Scientist: The target is a radical SAM protein from a Thermoprotei archaeon: MKGVVGVSHVSLSSIVEMPALVEEISQIQELDEKRWMGYQTGIETGSPRFIRKLMPFKPYPFKPEEWPEVVEEAFSISTENNWIPVAMLIVNLLGENEDDVVRTTKLVERLKDYKSLVIPFLYGP

The starting nanobody, numbered sequentially along its chain, is: EVQLVESGGGLVQPGGSLRLSCAASGSIKYYFRMAWYRQAPGKGRELVAGIRGRHRTDYADSVKGRFTISRDNAKNTLYLQMNSLRPEDTAVYYCAFGRRFSYDESDFPYWGQGTLVTVSS

Predicted structure:
Amino acid sequence: MKGVVGVSHVSLSSIVEMPALVEEISQIQELDEKRWMGYQTGIETGSPRFIRKLMPFKPYPFKPEEWPEVVEEAFSISTENNWIPVAMLIVNLLGENEDDVVRTTKLVERLKDYKSLVIPFLYGP
Amino acid sequence: EVQLVESGGGLVQPGGSLRLSCAASGSIKYYFRMAWYRQAPGKGRELVAGIRGRHRTDYADSVKGRFTISRDNAKNTLYLQMNSLRPEDTAVYYCAFGRRFSYDESDFPYWGQGTLVTVSS
Repeated sequence: MKGVVGVSHVSLSSIVEMPALVEEISQIQELDEKRWMGYQTGIETGSPRFIRKLMPFKPYPFKPEEWPEVVEEAFSISTENNWIPVAMLIVNLLGENEDDVVRTTKLVERLKDYKSLVIPFLYGP
Repeated sequence: EVQLVESGGGLVQPGGSLRLSCAASGSIKYYFRMAWYRQAPGKGRELVAGIRGRHRTDYADSVKGRFTISRDNAKNTLYLQMNSLRPEDTAVYYCAFGRRFSYDESDFPYWGQGTLVTVSS
């Protein structure tokens, strides 16, 4: 990575809610294809069911059922503006069923289209 | 707030083509749903085609393979290319933009006034 400028934690919902601010910061920081800005963020899960159950305010102002699309749109806005999400994913969540895993897997596959780092963290006691 | 104006409607023979345009008064690149709806006389309004996010498109079964939705962010315009038109495509066509991840009509705050498409011999 060349010319990467680091930022603290930014929520994916904030990226989607305020994309004009993302553009403005990119212009001020003079970001381009050779100068990218990284930020830390959380996906946690691609399952709307688990978002609703465990962290229903994570996608606010969007609804839990919108979360996979919020994540992908935030990644798209980030890539377009030379921001790189360093995004946390929690694996092996207690009470996770097969459909939850499939939904997270499908989301991760879609996120491969964008410049990012998706970091899995194993959930454990 | 954005204002939407449709154009490109008219009278066309069966089998013909039309291209509808929906010009927006401002930037369109951050709307999460952009859609074309239509309403035939005496019927409810129905989804014809939509764009979800950057890349994904959806089509009603009745138009799949004949209609193509697209957008041009530089021109702030949404398009509907309609080919192989049939009499049952006769309707007023509306564009709608929203910032929710839904095709529910109630989630679209911005609608055009409509453009009439008539398919008749």

Colleague: All structures and effects here come from computation rather than experiment.

Scientist: What does Y30→H + F101→V do to the nanobody?

Colleague: It comes out far behind in the prediction, with no reliable placement on the target. Originally, Y30 in CDR1 rests against target P19 and I77, while F101 in CDR3 nestles among target V16, F62, E66, E69, V70 and E73. Either mutation could be responsible.

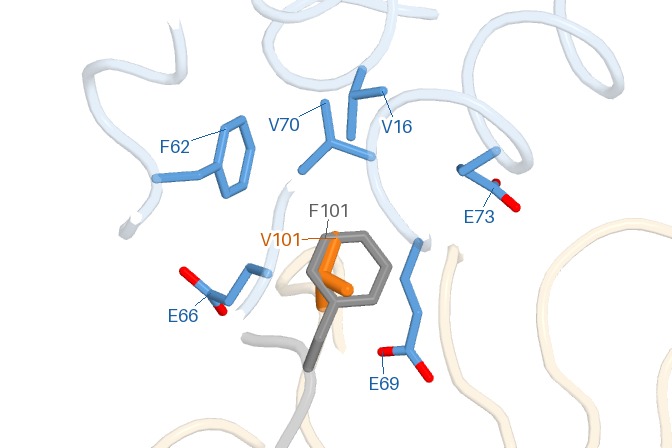
F101→V is shown with the old side chain gray, the new one orange, and target V16, F62, E66, E69, V70 and E73 blue. Throughout, dashed lines are the polar contacts of just the one model drawn; some don't hold up in repeat predictions, and the text doesn't count them.

Scientist: And R56→N, in CDR2?

Colleague: That comes out ahead and becomes the template for further mutations. Arginine forms a salt bridge with target E72 but sits near the target's positive R110, whereas asparagine makes no lasting contact. Relief from repulsion may outweigh losing both that bridge and the one from binder R52 to target E69.

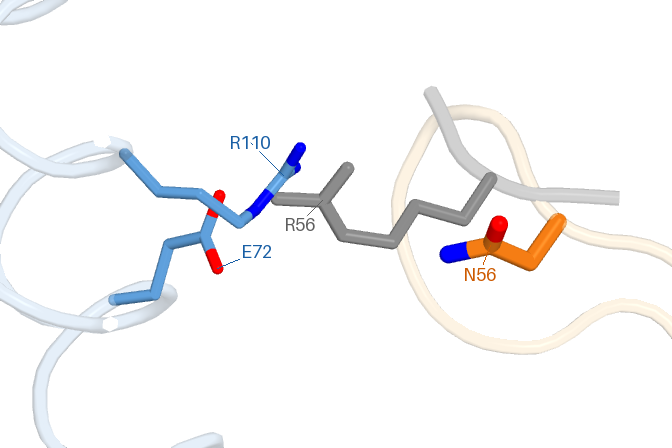
R56→N appears with target E72 and R110.

Scientist: What about S102→T, in CDR3?

Colleague: The prediction puts it far behind. Serine has no stable partner, while threonine touches target E66 and CDR2 gains interactions too. The contacts don't explain the setback.

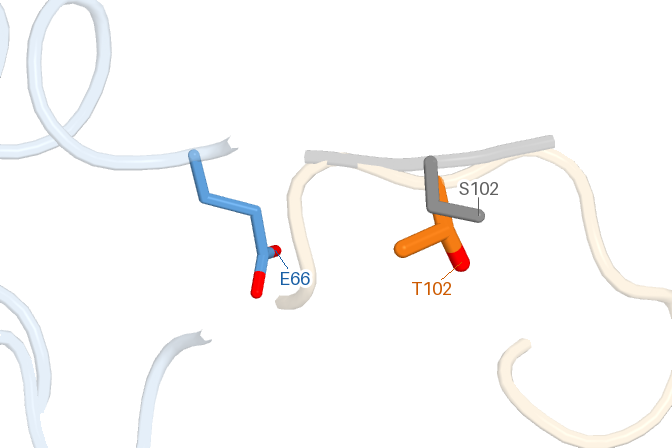
S102→T is drawn beside target E66.

Scientist: How does F101→H fare?

Colleague: It falls far behind, and no dependable complex emerges. Histidine is smaller and more polar, so it probably cannot replace phenylalanine against the target's hydrophobic V16, F62 and V70.

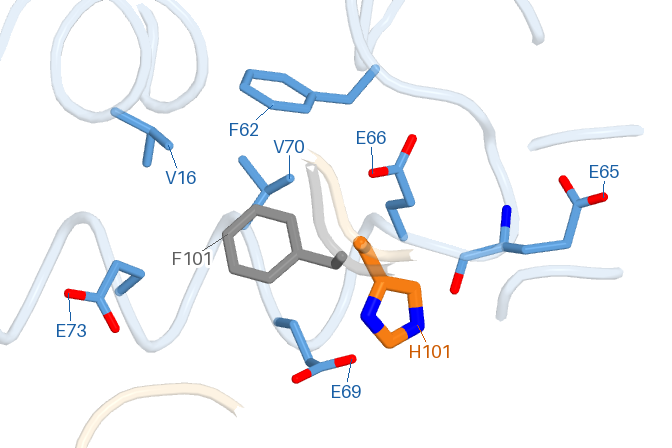
F101→H is laid onto the template's pose near target V16, F62 and V70.

Scientist: What happens with R33→T, in CDR1?

Colleague: This variant comes out ahead and is the new template. Threonine gives up arginine's salt bridge to target E69, but binder R52 regains its own. Binder K29 also pairs with target E80, and binder H55 hydrogen-bonds to target E72. Perhaps the arginines were competing for one glutamate.

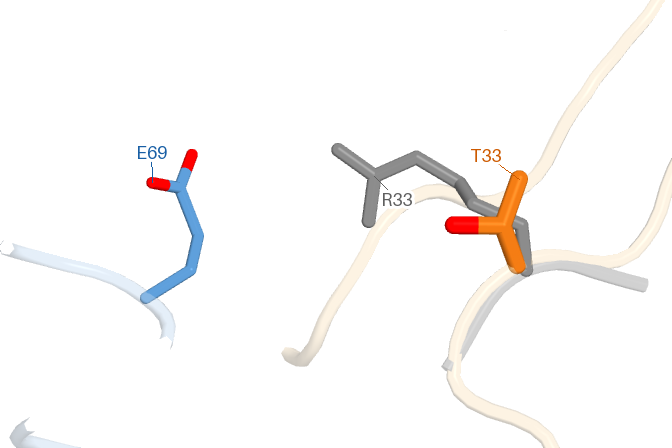
R33→T is shown with target E69.

Scientist: And Y31→L + R54→K?

Colleague: The pair moves ahead in the prediction, so both join the template. Neither residue at CDR1 position 31 steadily touches the target. In CDR2, lysine does what arginine did, lying against target E72 and S76, with a salt bridge to E73 and a hydrogen bond to S76. Binder R99 gains hydrogen bonds to the backbone of target V16 and E17, though binder K29 loses target E80. Neither mutation can be credited alone.

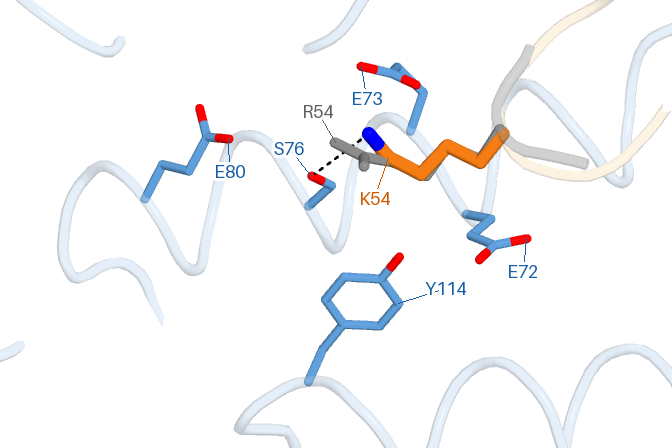
R54→K appears among target E72, E73, S76, E80 and Y114.

Scientist: What does Y30→G do?

Colleague: It comes out behind. The template's tyrosine lies against target P19, E23 and I77 and hydrogen-bonds to E23, while glycine only grazes P19. Binder R99 also loses its bonds to the target backbone. The missing ring and a floppier loop may both contribute.

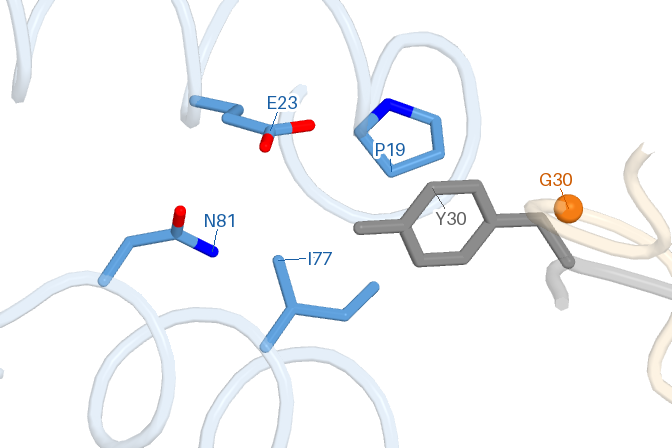
Y30→G is drawn with target P19, E23, I77 and N81.

Scientist: How about K54→S?

Colleague: Serine lands behind the template. It hydrogen-bonds to target E73 through both backbone and side chain, but loses lysine's salt bridge and its contacts with target E72 and S76. This acidic helix seems to prefer a long, positive side chain here.

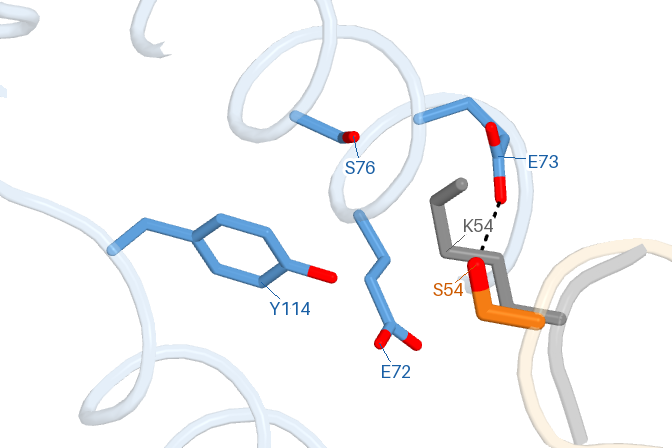
K54→S is shown near target E72, E73, S76 and Y114.

Scientist: And Y30→I + N56→M?

Colleague: Together they come out far behind, without a trustworthy pose. Isoleucine lacks the hydroxyl that tyrosine can offer target E23, and methionine replaces an asparagine that by now hydrogen-bonds to target E69. Their effects can't be separated.

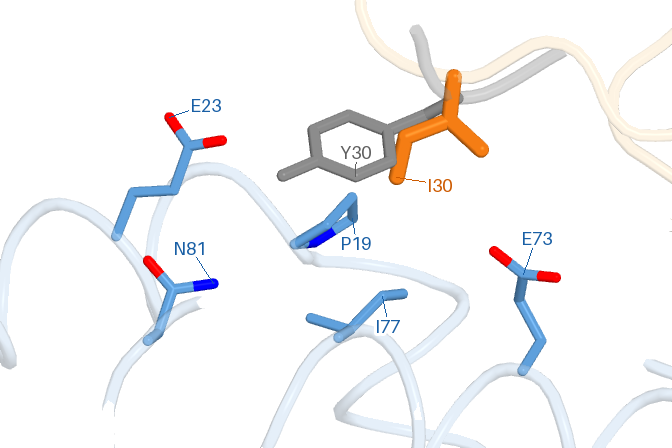
Y30→I is overlaid on the template's pose beside target P19, E23 and I77.

Scientist: Where does F101→N end up?

Colleague: Far behind in the prediction, with its placement uncertain. A small, polar amide presumably leaves bare the patch around target F62 and V70 that phenylalanine covers.

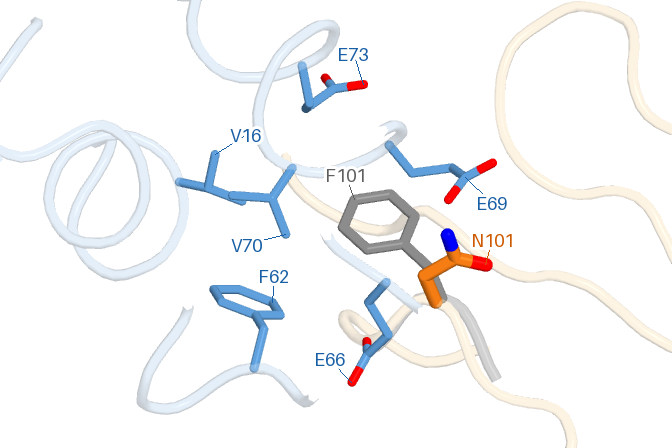
F101→N is superimposed on the template's pose near target V16, F62 and V70.

Scientist: What about F32→Y, in CDR1?

Colleague: It comes out about level, so the template stays. The ring still meets target V16 and E73. Tyrosine adds a hydrogen bond to that valine's backbone while binder R99 loses its own, which may be an even trade.

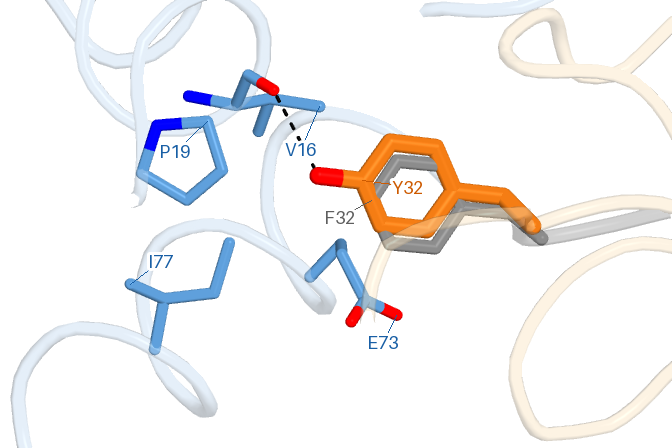
F32→Y appears with target V16, P19, E73 and I77.

Scientist: And F32→M?

Colleague: Methionine drops far behind. It keeps phenylalanine's contacts with target V16 and E73 and even reaches F62, but binder R52 loses its bridge to target E69. Since tyrosine is tolerated, a rigid ring may matter, though the contacts alone don't establish that.

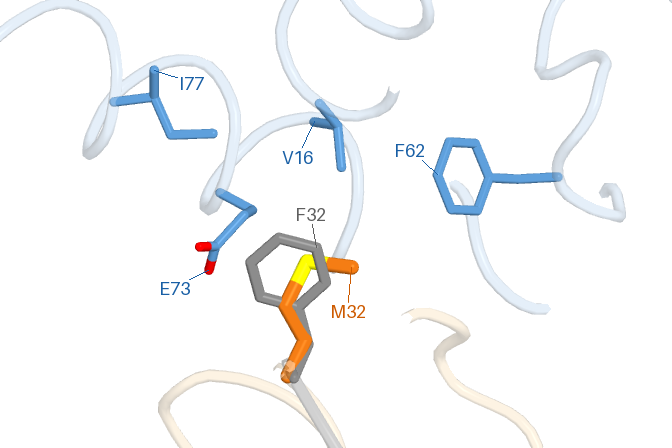
F32→M is drawn among target V16, F62, E73 and I77.

Scientist: What does F101→H do on the current template?

Colleague: Again the prediction places it far behind. This time there is a pose to inspect: histidine retains the backbone hydrogen bond to target E66 and touches E66 and E69, but loses V16, F62, V70 and E73. That supports a need for hydrophobic coverage.

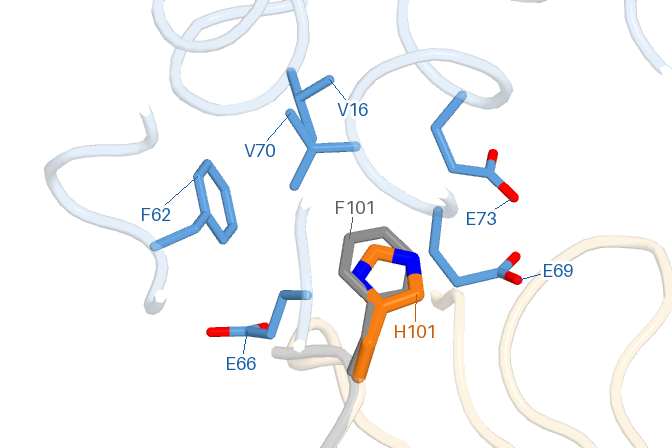
F101→H is shown with target V16, F62, E66, E69, V70 and E73.

Scientist: And F101→Y?

Colleague: That also comes out far behind. Tyrosine keeps much of phenylalanine's footprint but loses target V16 and E73, and binder R52 parts from target E69. The site may have no room for the hydroxyl without shifting the ring.

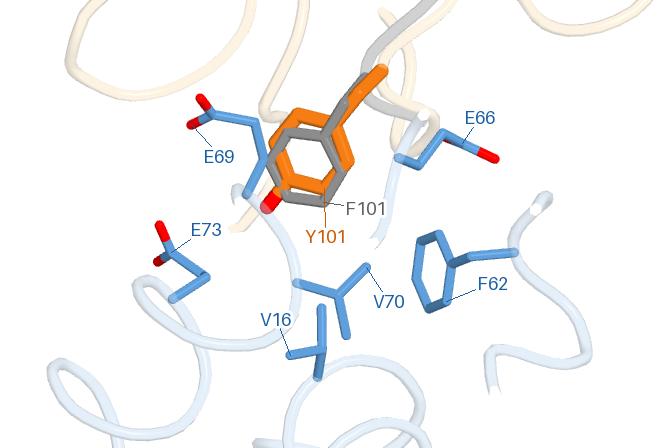
F101→Y appears beside target V16, F62, V70 and E73.

Scientist: How does K54→R + R100→Y compare?

Colleague: It finishes far behind the template. Arginine preserves most of lysine's interactions. In CDR3, Y100 touches target P61 and F62 but cannot form R100's salt bridge to target E17, and binder R52 loses its bridge too. The lost charge at position 100 is a plausible cause, but this variant doesn't isolate it.

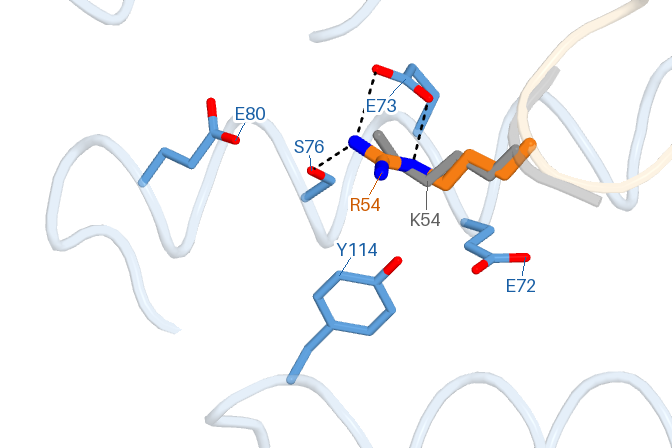
K54→R is drawn with target E72, E73, S76, E80 and Y114.

Scientist: What about N56→R, restoring the original residue?

Colleague: The prediction is roughly level, and the template keeps asparagine. Arginine replaces the hydrogen bond to target E69 with a salt bridge, while binder R52 loses its bridge there. R56 now shows no close approach to target R110, which may be why its earlier disadvantage disappears.

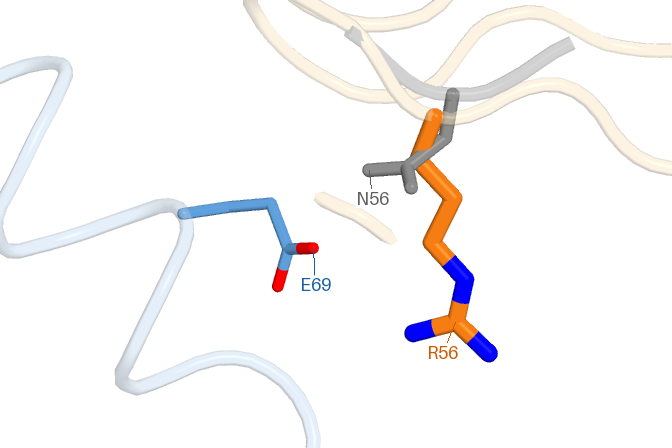
N56→R is shown beside target E69.

Scientist: And F101→L?

Colleague: Leucine comes out far behind. It still touches target F62, E66, E69 and V70, but misses V16 and E73 and loses the backbone hydrogen bond to E66. Being hydrophobic is apparently not enough without phenylalanine's reach and flat shape.

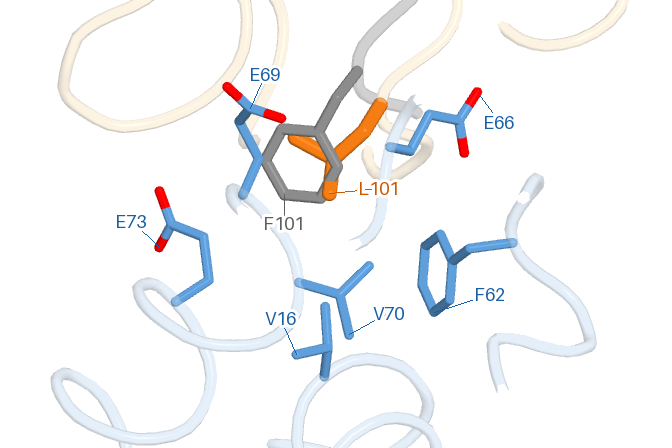
F101→L appears among target V16, F62, E66, E69, V70 and E73.

Scientist: Which design is best overall?

Colleague: The template carrying Y31→L + R33→T + R54→K + R56→N, which comes out far ahead of the start and has a confidently predicted interface: EVQLVESGGGLVQPGGSLRLSCAASGSIKYLFTMAWYRQAPGKGRELVAGIRGKHNTDYADSVKGRFTISRDNAKNTLYLQMNSLRPEDTAVYYCAFGRRFSYDESDFPYWGQGTLVTVSS

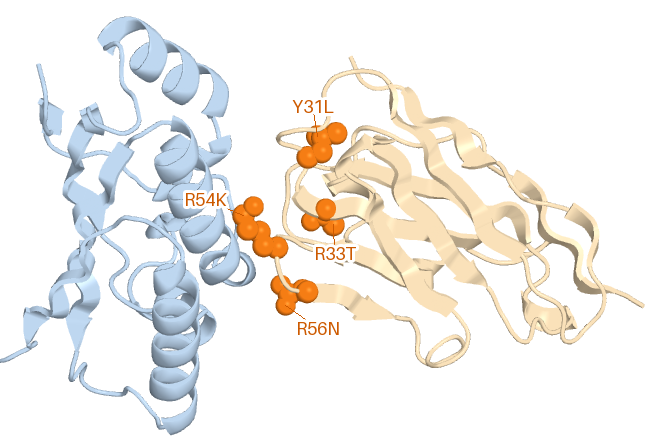
The final complex shows the target in pale blue and the binder in pale orange, with side chains that differ from the start as orange spheres.

Scientist: So what does this target want from a binder?

Colleague: The predictions favor aromatic rings on its hydrophobic patches, with well-placed positive charges around them. Binder F101 is the clearest requirement, covering target V16, F62, V70 and the neighboring glutamates. Tyrosine suits binder position 30, against target P19, E23 and I77, while position 32 accepts phenylalanine or tyrosine.

Around those rings, binder K29, R52, K54 and R100 pair with target E23, E69, E73 and E17, respectively, and binder H55, N56 and R99 add hydrogen bonds. More positive charge isn't automatically favored: threonine beats arginine at binder position 33, and asparagine matches or beats it at 56.

In the binder, the predictions argue against replacing F101, even with tyrosine or leucine, and against glycine at 30, methionine at 32, serine at 54 or threonine at 102. A positive side chain crowding target R110 is probably also best avoided.